# Designing a minibinder against an adenine-specific DNA methyltransferase

The target was a site-specific DNA-methyltransferase (adenine-specific).

Target sequence: MSKVDSPHRAKPFLKWAGGKTQLLEQIESFLPAALKAGWIKRYVEPFVGSGAVLFHLAQQYSIQEFGIFDTNQELILVYRTVQQAVEALIEHLSDLEQQYHGLATEAQRDFFYTLRATFNLEQAQVDYSQPSTARAAQFIFLNRTCYNGLFRVNAKGEFNVPFGSYRNPQICFPETLRAAAGILSRTQIQMGDFISAKSVVDEQTFVYFDPPYRPISPTSSFNAYQKSSFGDAAQRRLADLFRELDRTGAKLMLSNSDPHNYNAGDDFFQSLYAGFHINRVIASRMINCQRDKRGKITELLITNYDP

Starting binder: MDLKKLLIKENGEIDFKALYNFFEYDFISAETKLDEEQRKLFLALFDVYNYYFKGQYPDISFEDFFR

The predicted pose of the binder on its target:
Amino acid sequence: MSKVDSPHRAKPFLKWAGGKTQLLEQIESFLPAALKAGWIKRYVEPFVGSGAVLFHLAQQYSIQEFGIFDTNQELILVYRTVQQAVEALIEHLSDLEQQYHGLATEAQRDFFYTLRATFNLEQAQVDYSQPSTARAAQFIFLNRTCYNGLFRVNAKGEFNVPFGSYRNPQICFPETLRAAAGILSRTQIQMGDFISAKSVVDEQTFVYFDPPYRPISPTSSFNAYQKSSFGDAAQRRLADLFRELDRTGAKLMLSNSDPHNYNAGDDFFQSLYAGFHINRVIASRMINCQRDKRGKITELLITNYDP
Amino acid sequence: MDLKKLLIKENGEIDFKALYNFFEYDFISAETKLDEEQRKLFLALFDVYNYYFKGQYPDISFEDFFR
């Protein structure tokens, strides 16, 4: 069975932190029996990111509707634009791709930084409650041409990822975008905190939580980033939601880092999710670590059902 | 503009407070004017900044951190 194949080309079209394309086989083996038996009618992702799991499940199983959430307003605007205006977005992206590919290297660098500056300058004027072909096209262009496909902003909210020096990146994915639009037509798309997901969860729902992973080693001199990141307080709030949703009868799966990779005594998640199933899986998310294949890392898959 | 003097201590250790302030507050487009050697240092420091301050960094291994 082609467990990680998308038969109709709906696949992630953005590089995104926490992407699960390489973990799909492991996630598939831990899916609830109710989903495989066709009893699950709704799939919800409170931290949708690149949508790898969304697109996979939508194409492998008979799920009637979807709900996706993310706090990143740019990402949500892109999903709304694909949902509501995919052909116009394709035209804009095709034009950007042709312009970029037709430039010499120094001109490509100048094009990137001019577009990044425009993207940042116009942010205050964007209506994030609406689709925007122009905004979504800029975001996808930056994602496909910036260093390592990162989305990062500074304290002022400015996208600050440098040029990636890619000569001929694919920026426009017409068939992928059209297939994604088909799935998104059955999807509620909301910008919001993960707690908002509970409004659409019931006993016929499967929820997959892919939160920002717990940091590996924050230094004591930089407590400020714990205040501005998804810290331990947020991890505890997420666990409280997990318990709340468990009482609805929904099937729940949650990914996170495994602290035992660096500290065998760090039982943060074992304590936080006591009473649930904590499964360790081999992580294959280190795409750029070809030189250190010996250092395999585990991750956690936490479920409220017996996989 | 000497990124090494600004962001790396004389003993070779990264000045993490200076690094954080540099990327959070001081510069957004400095790399457009850097020569090749300075650009390599800039990208390496950007990787360190993202790894330690912006959360777990997908798609970047420790080996790639200093490329």
């Amino acid at each position: 069975m082609s467990k990680v194949d998308s038969p109709h080309r709906a696949k992630p079209f953005l590089k995104w932190a926490g992407g699960k394309t390489q973990l799909l086989e492991q996630i598939e083996s831990f899916l609830p029996a109710a989903l495989k038996a066709g009893w699950i009618k709704r799939y919800v992702e409170p931290f949708v990111g690149s949508g790898a799991v969304l697109f996979h499940l939508a194409q492998q199983y008979s799920i009637q509707e979807f709900g996706i959430f993310d706090t990143n307003q740019e990402l949500i605007l892109v999903y709304r634009t694909v949902q509501q205006a995919v052909e116009a977005l394709i035209e804009h992206l095709s034009d950007l791709e042709q312009q970029y590919h037709g430039l010499a290297t120094e001109a490509q660098r100048d094009f990137f930084y001019t577009l990044r500056a425009t993207f940042n300058l116009e942010q205050a004027q964007v209506d994030y409650s609406q689709p925007s072909t122009a905004r979504a096209a800029q975001f996808i262009f930056l994602n496909r041409t910036c260093y390592n496909g990162l989305f990062r902003v500074n304290a002022k909210g400015e996208f600050n990822v440098p040029f990636g020096s890619y000569r001929n990146p694919q920026i426009c994915f017409p068939e992928t975008l059209r297939a994604a639009a088909g799935i998104l037509s059955r999807t509620q798309i909301q910008m919001g905190d993960f707690i908002s997901a509970k409004s659409v969860v019931d006993e016929q729902t499967f929820v997959y939580f892919d939160p920002p992973y717990r940091p590996i080693s924050p230094t004591s001199s930089f407590n400020a980033y714990q205040k501005s990141s998804f810290g331990d307080a947020a991890q505890r709030r997420l666990a409280d939601l997990f318990r709340e949703l468990d009482r609805t009868g929904a099937k729940l799966m949650l990914s996170n880092s495994d602290p035992h990779n660096y500290n065998a005594g760090d039982d943060f998640f074992q304590s936080l999710y006591a009473g649930f199933h904590i499964n360790r899986v081999i992580a294959s998310r280190m795409i750029n670590c070809q030189r250190d294949k010996r250092g395999k890392i585990t991750e956690l898959l936490i479920t409220n059902y017996d996989p | 503009m000497d990124l090494k003097k600004l962001l790396i201590k004389e003993n070779g250790e990264i000045d993490f407070k200076a690094l954080y302030n540099f990327f959070e507050y001081d510069f957004i487009s400095a790399e457009t004017k850097l020569d090749e050697e300075q650009r390599k240092l800039f990208l390496a420091l950007f990787d360190v900044y993202n790894y330690y301050f912006k959360g777990q960094y997908p798609d970047i291994s420790f080996e790639d951190f200093f490329r």

All structures and binding effects described here were predicted by computation, and none was measured at the bench.

## The binder's central loop and helix 3

Step 1 was E31D/T32E/F53L. Binder E31 and T32 lay against target Y113 and hydrogen-bonded to R109 through their backbones, E31 also paired with target R116, and F53 rested on target F222 and Y225. The combination was predicted to be advantageous and became the reference. In a shifted pose, both D31 and E32 formed salt bridges with R116, while L53 traded F222 for a backbone hydrogen bond to target K227. A second carboxylate beside the arginine may have helped.

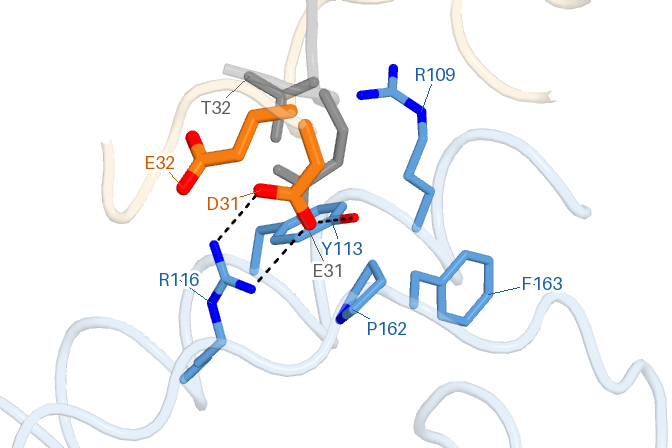
E31D and T32E near target R109, Y113 and R116, with old side chains gray, new ones orange and target residues blue. Here and below, any dashes link polar atoms that lie close in one sampled model; the text counts only contacts that most of the models share.

Step 2 tried F23W/E24K/E32K/L43F. The backbone of F23 bonded to target N160, E24 bonded to target A155, E32 paired with R116, and L43 packed against target Y147 and P162. The variant was predicted to bind far worse and could not be placed reliably. Reversed charges or added bulk could have been responsible.

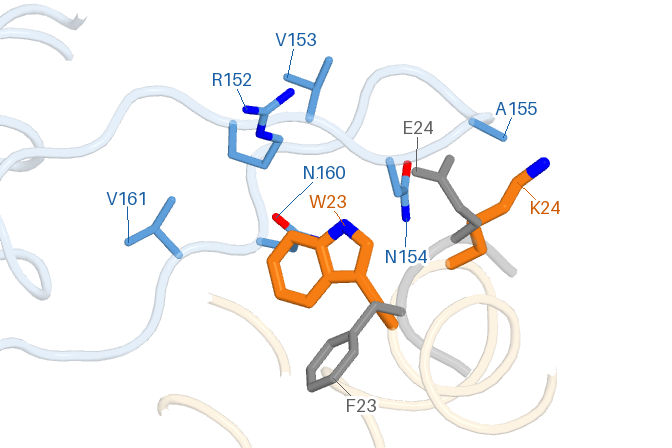
E24K and F23W laid onto the earlier pose, near target N154, A155 and N160.

In step 3, L43Q/Y49K/K54Q/Y57F again altered the leucine on Y147 and P162. Y49 grazed target V153, K54 lay against the like-charged target R152, and Y57 contacted target P215, I216 and R285. This set was far inferior by the score, with no dependable pose. A polar glutamine may have suited the leucine's hydrophobic site poorly.

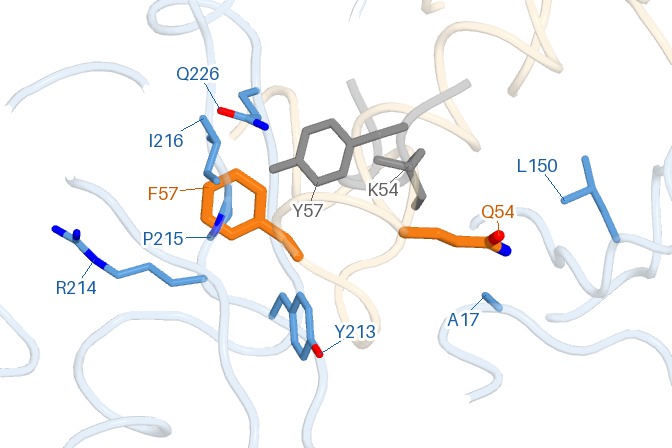
K54Q and Y57F laid onto the earlier pose, near target P215, I216 and Q226.

Step 4 combined D31E/Q56I/S61D. D31 engaged target Y113, R116 and P162, Q56 brushed target A17, L150 and R152, and S61 had no lasting partner. The substitutions were predicted to be tolerated, without gain, so the reference stayed. E31 reproduced the aspartate's contacts and I56 packed on L150, but E32 lost its salt bridge as the pose moved. Either acid seemed workable at position 31.

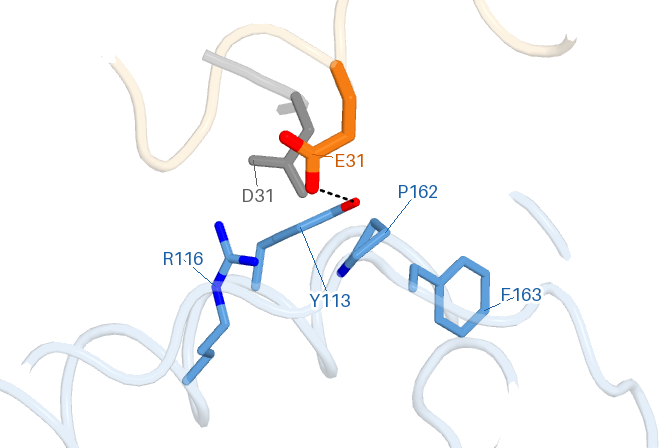
D31E beside target Y113, R116 and P162.

Step 5, E32A/Y57E/D64E, replaced the glutamate paired with target R116, the tyrosine on target P215, I216 and R285, and an aspartate just reaching target C289. Predicted binding was about unchanged, and the reference was kept. A32 retained the R109 and Y113 contacts, E57 paired with R285, and E64 found no partner. The salt bridge at 32 was perhaps dispensable, or offset by the new one.

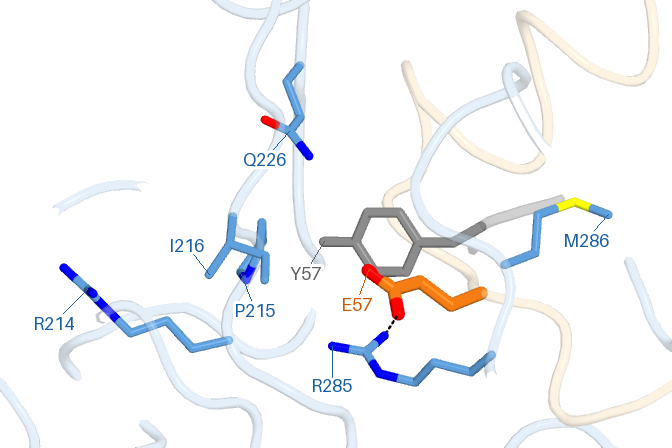
Y57E near target P215, I216 and R285.

## Helices 2, 3 and 4 of the binder

Step 6 introduced E24Q/D31E/P58F/F62L. E24 bonded to target A155, D31 to Y113 and R116, and F62 packed on target F222, while P58 had no steady contact. The result was inferior by the score. E31 kept its partners, but Q24 held A155 only through its backbone, and neither F58 nor L62 engaged the target. Those losses, with others in the shifted pose, probably explained the decline.

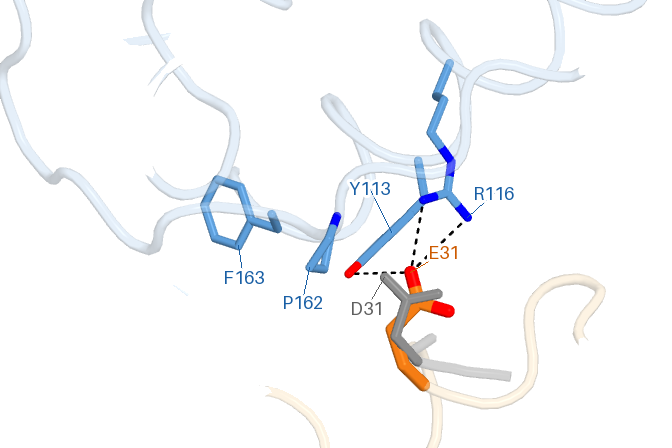
D31E among target Y113, R116, P162 and F163.

Step 7 was E32R/L43Y/D47Y. E32 paired with target R116, L43 and D47 both touched target Y147, and D47 also hydrogen-bonded to it. These substitutions were predicted to be severely damaging, and no convincing complex emerged. Two added rings may have crowded Y147, and an arginine near target R109 and R116 invited repulsion.

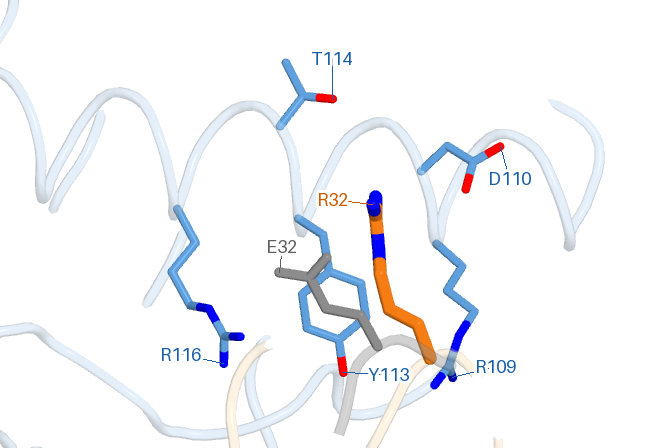
E32R near target R109, Y113 and R116.

Step 8, Y20W/E32K/F46R, changed the tyrosine on target K227, the same glutamate, and the phenylalanine nestled among target Y147, L150, V161 and P162. Predicted binding was much worse, again without a trustworthy pose. Putting a charge into the hydrophobic site of F46 was a plausible cause, though it was not tested alone.

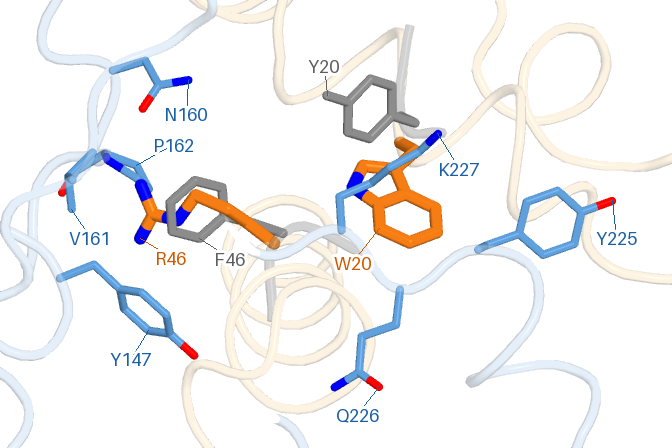
F46R and Y20W laid onto the earlier pose, near target Y147, V161, P162 and K227.

Step 9 brought Y52F/K54Q/Q56I. Y52 packed on target F222, K54 sat close to target R152, and Q56 made only glancing contacts. This variant was superior by the score and became the reference. The pose shifted: F52 also reached target C289, I56 packed on L150, and Q54 hydrogen-bonded to the backbone of target Y225 and K227. Exchanging a like-charge contact for hydrogen bonds may have helped, although K54Q had not rescued step 3.

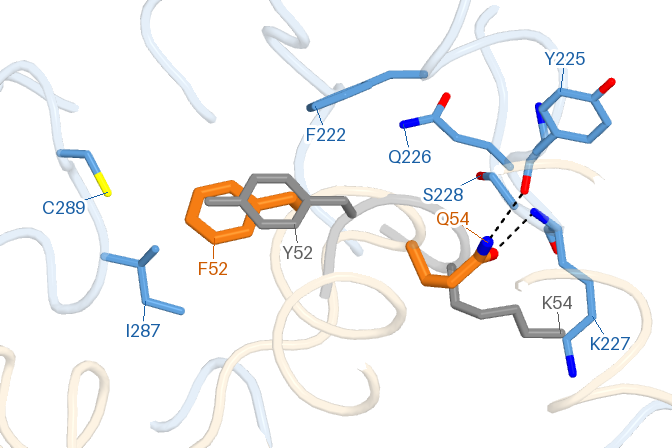
K54Q and Y52F near target F222, Y225, K227 and C289.

## Around target R116, E158 and P162

Step 10 made the pair I28Y/F42Y. I28 packed on target E158 and bonded to R116 through its backbone, while F42 lay on target P162. The design was predicted to bind better and was carried forward. Y28 kept both contacts and extended to target N120, and Y42 stayed on P162. The tyrosine at 28 possibly covered this polar surface more fully.

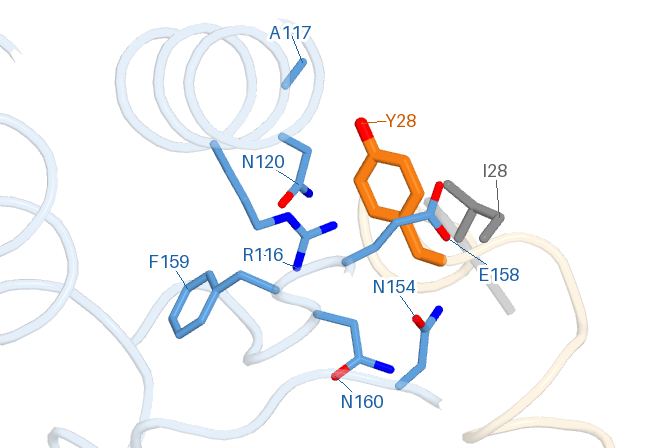
I28Y near target R116, N120 and E158.

In step 11 the substitutions were Y28L/I56E/P58Y/I60W. Y28 touched target R116, N120 and E158, I56 packed on L150, P58 lay on target N148, and I60 had no regular partner. They were predicted to be very damaging. L28 traded N120 for N160, E56 left L150, Y58 only skimmed R285, and W60 made no steady contact. Lost packing was a likely cause, and binder F23 and E24 also let go of target R152 as the pose moved.

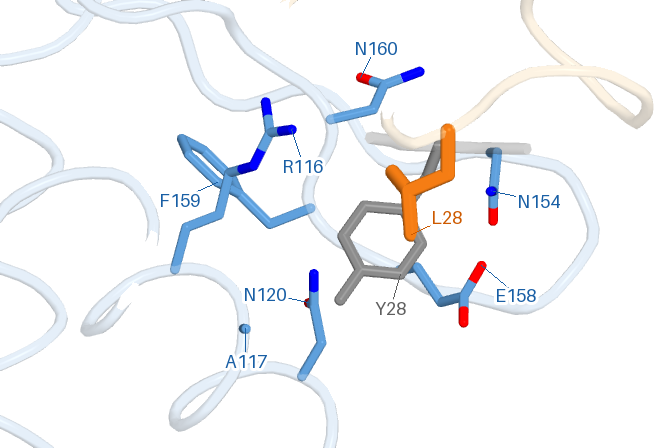
Y28L near target R116, N120, E158 and N160.

Step 12 tested R39F/D47N. Although close to the positive target R109, R39 hydrogen-bonded to target S165 and the F163 backbone; D47 bonded to Y147. The pair was far inferior by the score and yielded no reliable pose. Phenylalanine could not make the arginine's hydrogen bonds, which may have outweighed any relief of repulsion.

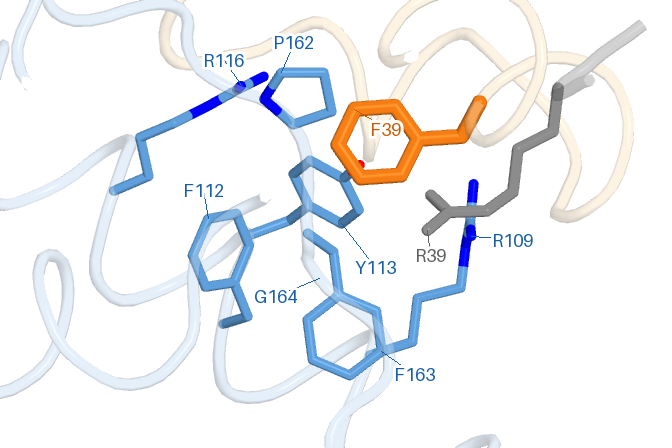
R39F laid onto the earlier pose, near target R109, F163 and G164.

## The binder's loops and the flanks of helix 3

Step 13, D26E/Y57E/S61D, involved peripheral residues: D26 had no steady contact, Y57 grazed target A17 and L150, and S61 brushed target Q22. The variant was predicted to bind worse. E26 just reached target N154, E57 lay on target T219, and D61 had no partner. These contacts explained little, though in the shifted pose binder F16 lost target Y225, and F23 and E24 lost their bonds to R152.

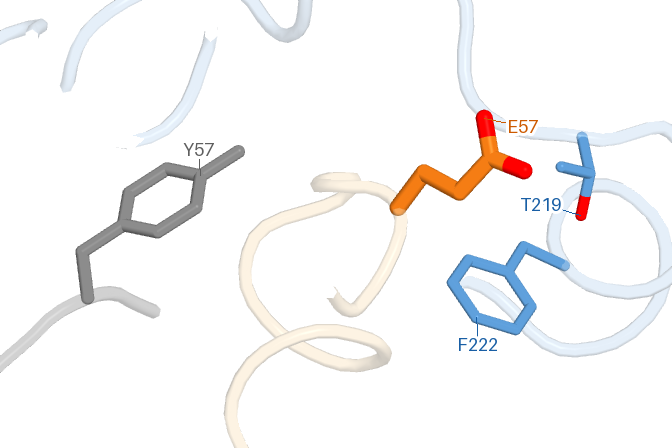
Y57E near target T219 and F222, with the old binder laid onto the new pose.

Step 14 was E32K/L43I/L53F. E32 contacted target R109 and Y113, L43 packed on Y147 and P162, and L53 lay on F222. The outcome was inferior by the score. K32 and I43 kept their predecessors' contacts, but F53 sat on target Y225, which binder F16 no longer touched, and binder F46 lost target L150. The larger ring may have nudged its neighbours out of place.

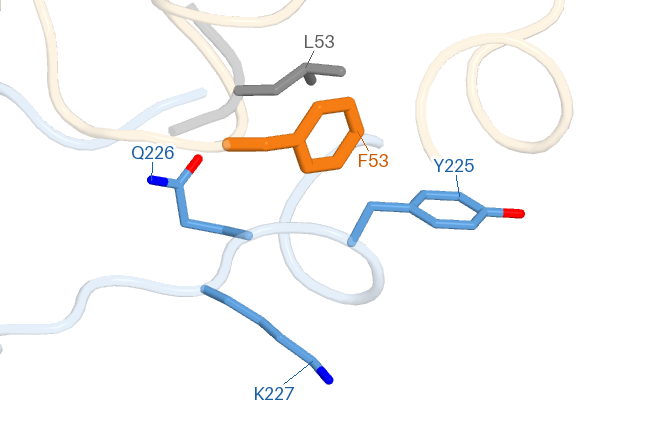
L53F near target Y225, Q226 and K227, with the old binder laid onto the new pose.

Step 15 applied Y28D/L53F/I56Q to the residues lying on target N120 and E158, on F222, and on L150, respectively. It was predicted to be strongly damaging. The pose moved, F53 again went to Y225, and Q56 bonded to target R152, but D28 lost all steady contact. A short acid probably fitted poorly beside the acidic E158.

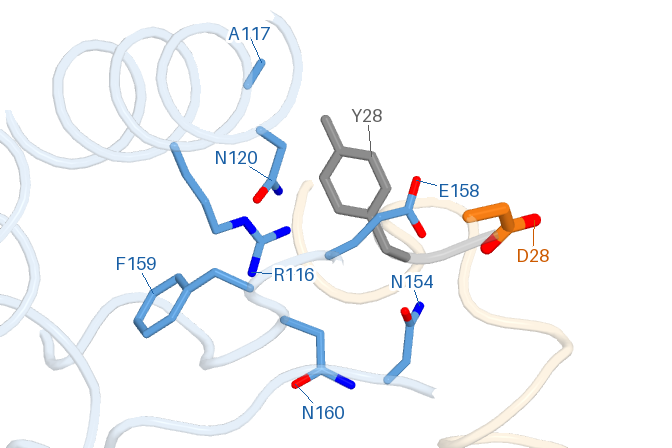
Y28D near target R116, N120 and E158.

Step 16 paired F23L/L43Y. The backbone of F23 bonded to target R152 and N160, and L43 packed on Y147 and P162. Predicted binding fell sharply, leaving no credible pose. As in steps 2 and 7, a ring at 43 may have been too large, though F23L could also have disturbed helix 2.

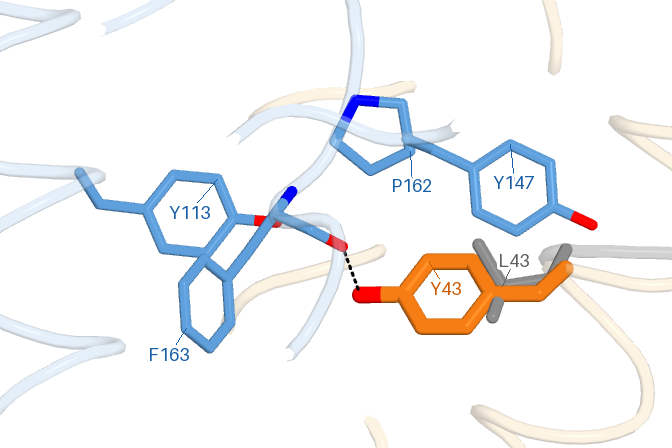
L43Y near target Y147, P162 and F163.

Step 17 combined S29G/D47N/Y51I/Y57E. S29 grazed target R116, D47 bonded to Y147, Y51 had no steady partner, and Y57 brushed A17 and L150. The set was predicted to be advantageous and became the reference. G29 and I51 made only light contact, N47 added a hydrogen bond to target N148, and E57 bonded to the backbones of target G18 and M286 while packing on R285 and M286. These bonds may have helped, but the differing outcomes with Y57E suggested that context mattered. The presence of D47N here also pointed to R39F as the problem in step 12.

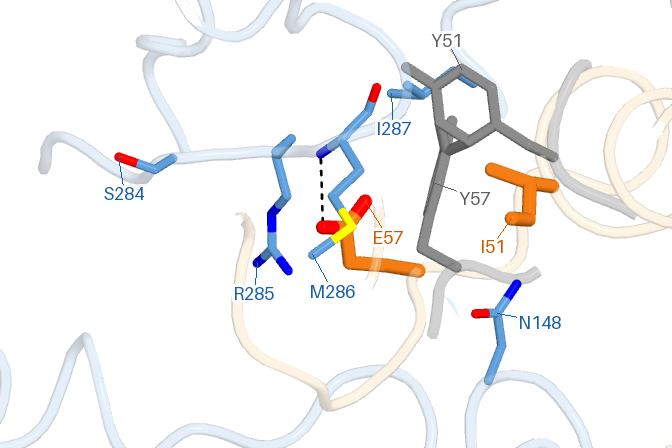
Y57E and Y51I near target N148, R285, M286 and I287.

## What this target wants from a binder

The best design came from step 17 and retained the substitutions of steps 1, 9 and 10. It had a confidently modelled interface and was predicted to bind far better than the start.

Final binder: MDLKKLLIKENGEIDFKALYNFFEYDFYGADEKLDEEQRKLYLALFNVYNIFLQGIEPDISFEDFFR

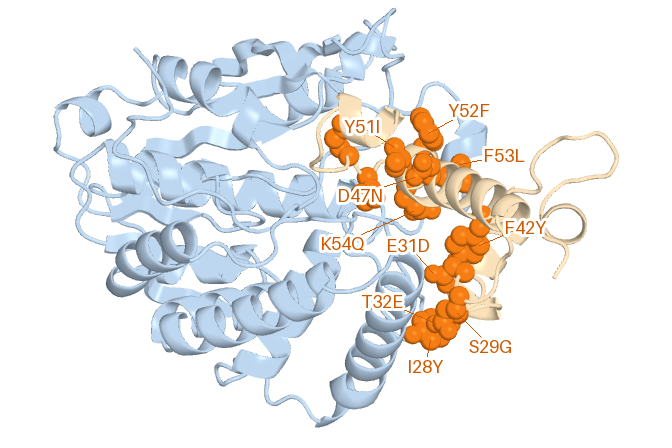
The final complex, with the target pale blue, the binder pale orange and side chains that differ from the start as orange spheres.

Because substitutions always came in groups, individual preferences remained inferences. The predictions favored a hydrophobic centre, with binder L43 and F46 on target Y147 and P162, and Y42 alongside. Around it they favored an acid at 31 for target R116, tyrosine at 28 for N120 and E158, arginine at 39 for F163 and S165, and aspartate or asparagine at 47 for Y147. Binder E24 held target A155.

Along the target's F222–K227 segment, the favored design had aromatic F16 and Y20, leucine at 53 and neutral glutamine at 54. Isoleucine at 56 accompanied a predicted gain, while E57 and the binder's C-terminal phenylalanines covered the target's S284–Q290 stretch.

The changes to avoid were those found only in variants predicted to bind worse: any tested replacement of L43, especially a ring, a positive charge at 32 or 46, loss of R39, leucine or aspartate for Y28, and a return to phenylalanine at 53.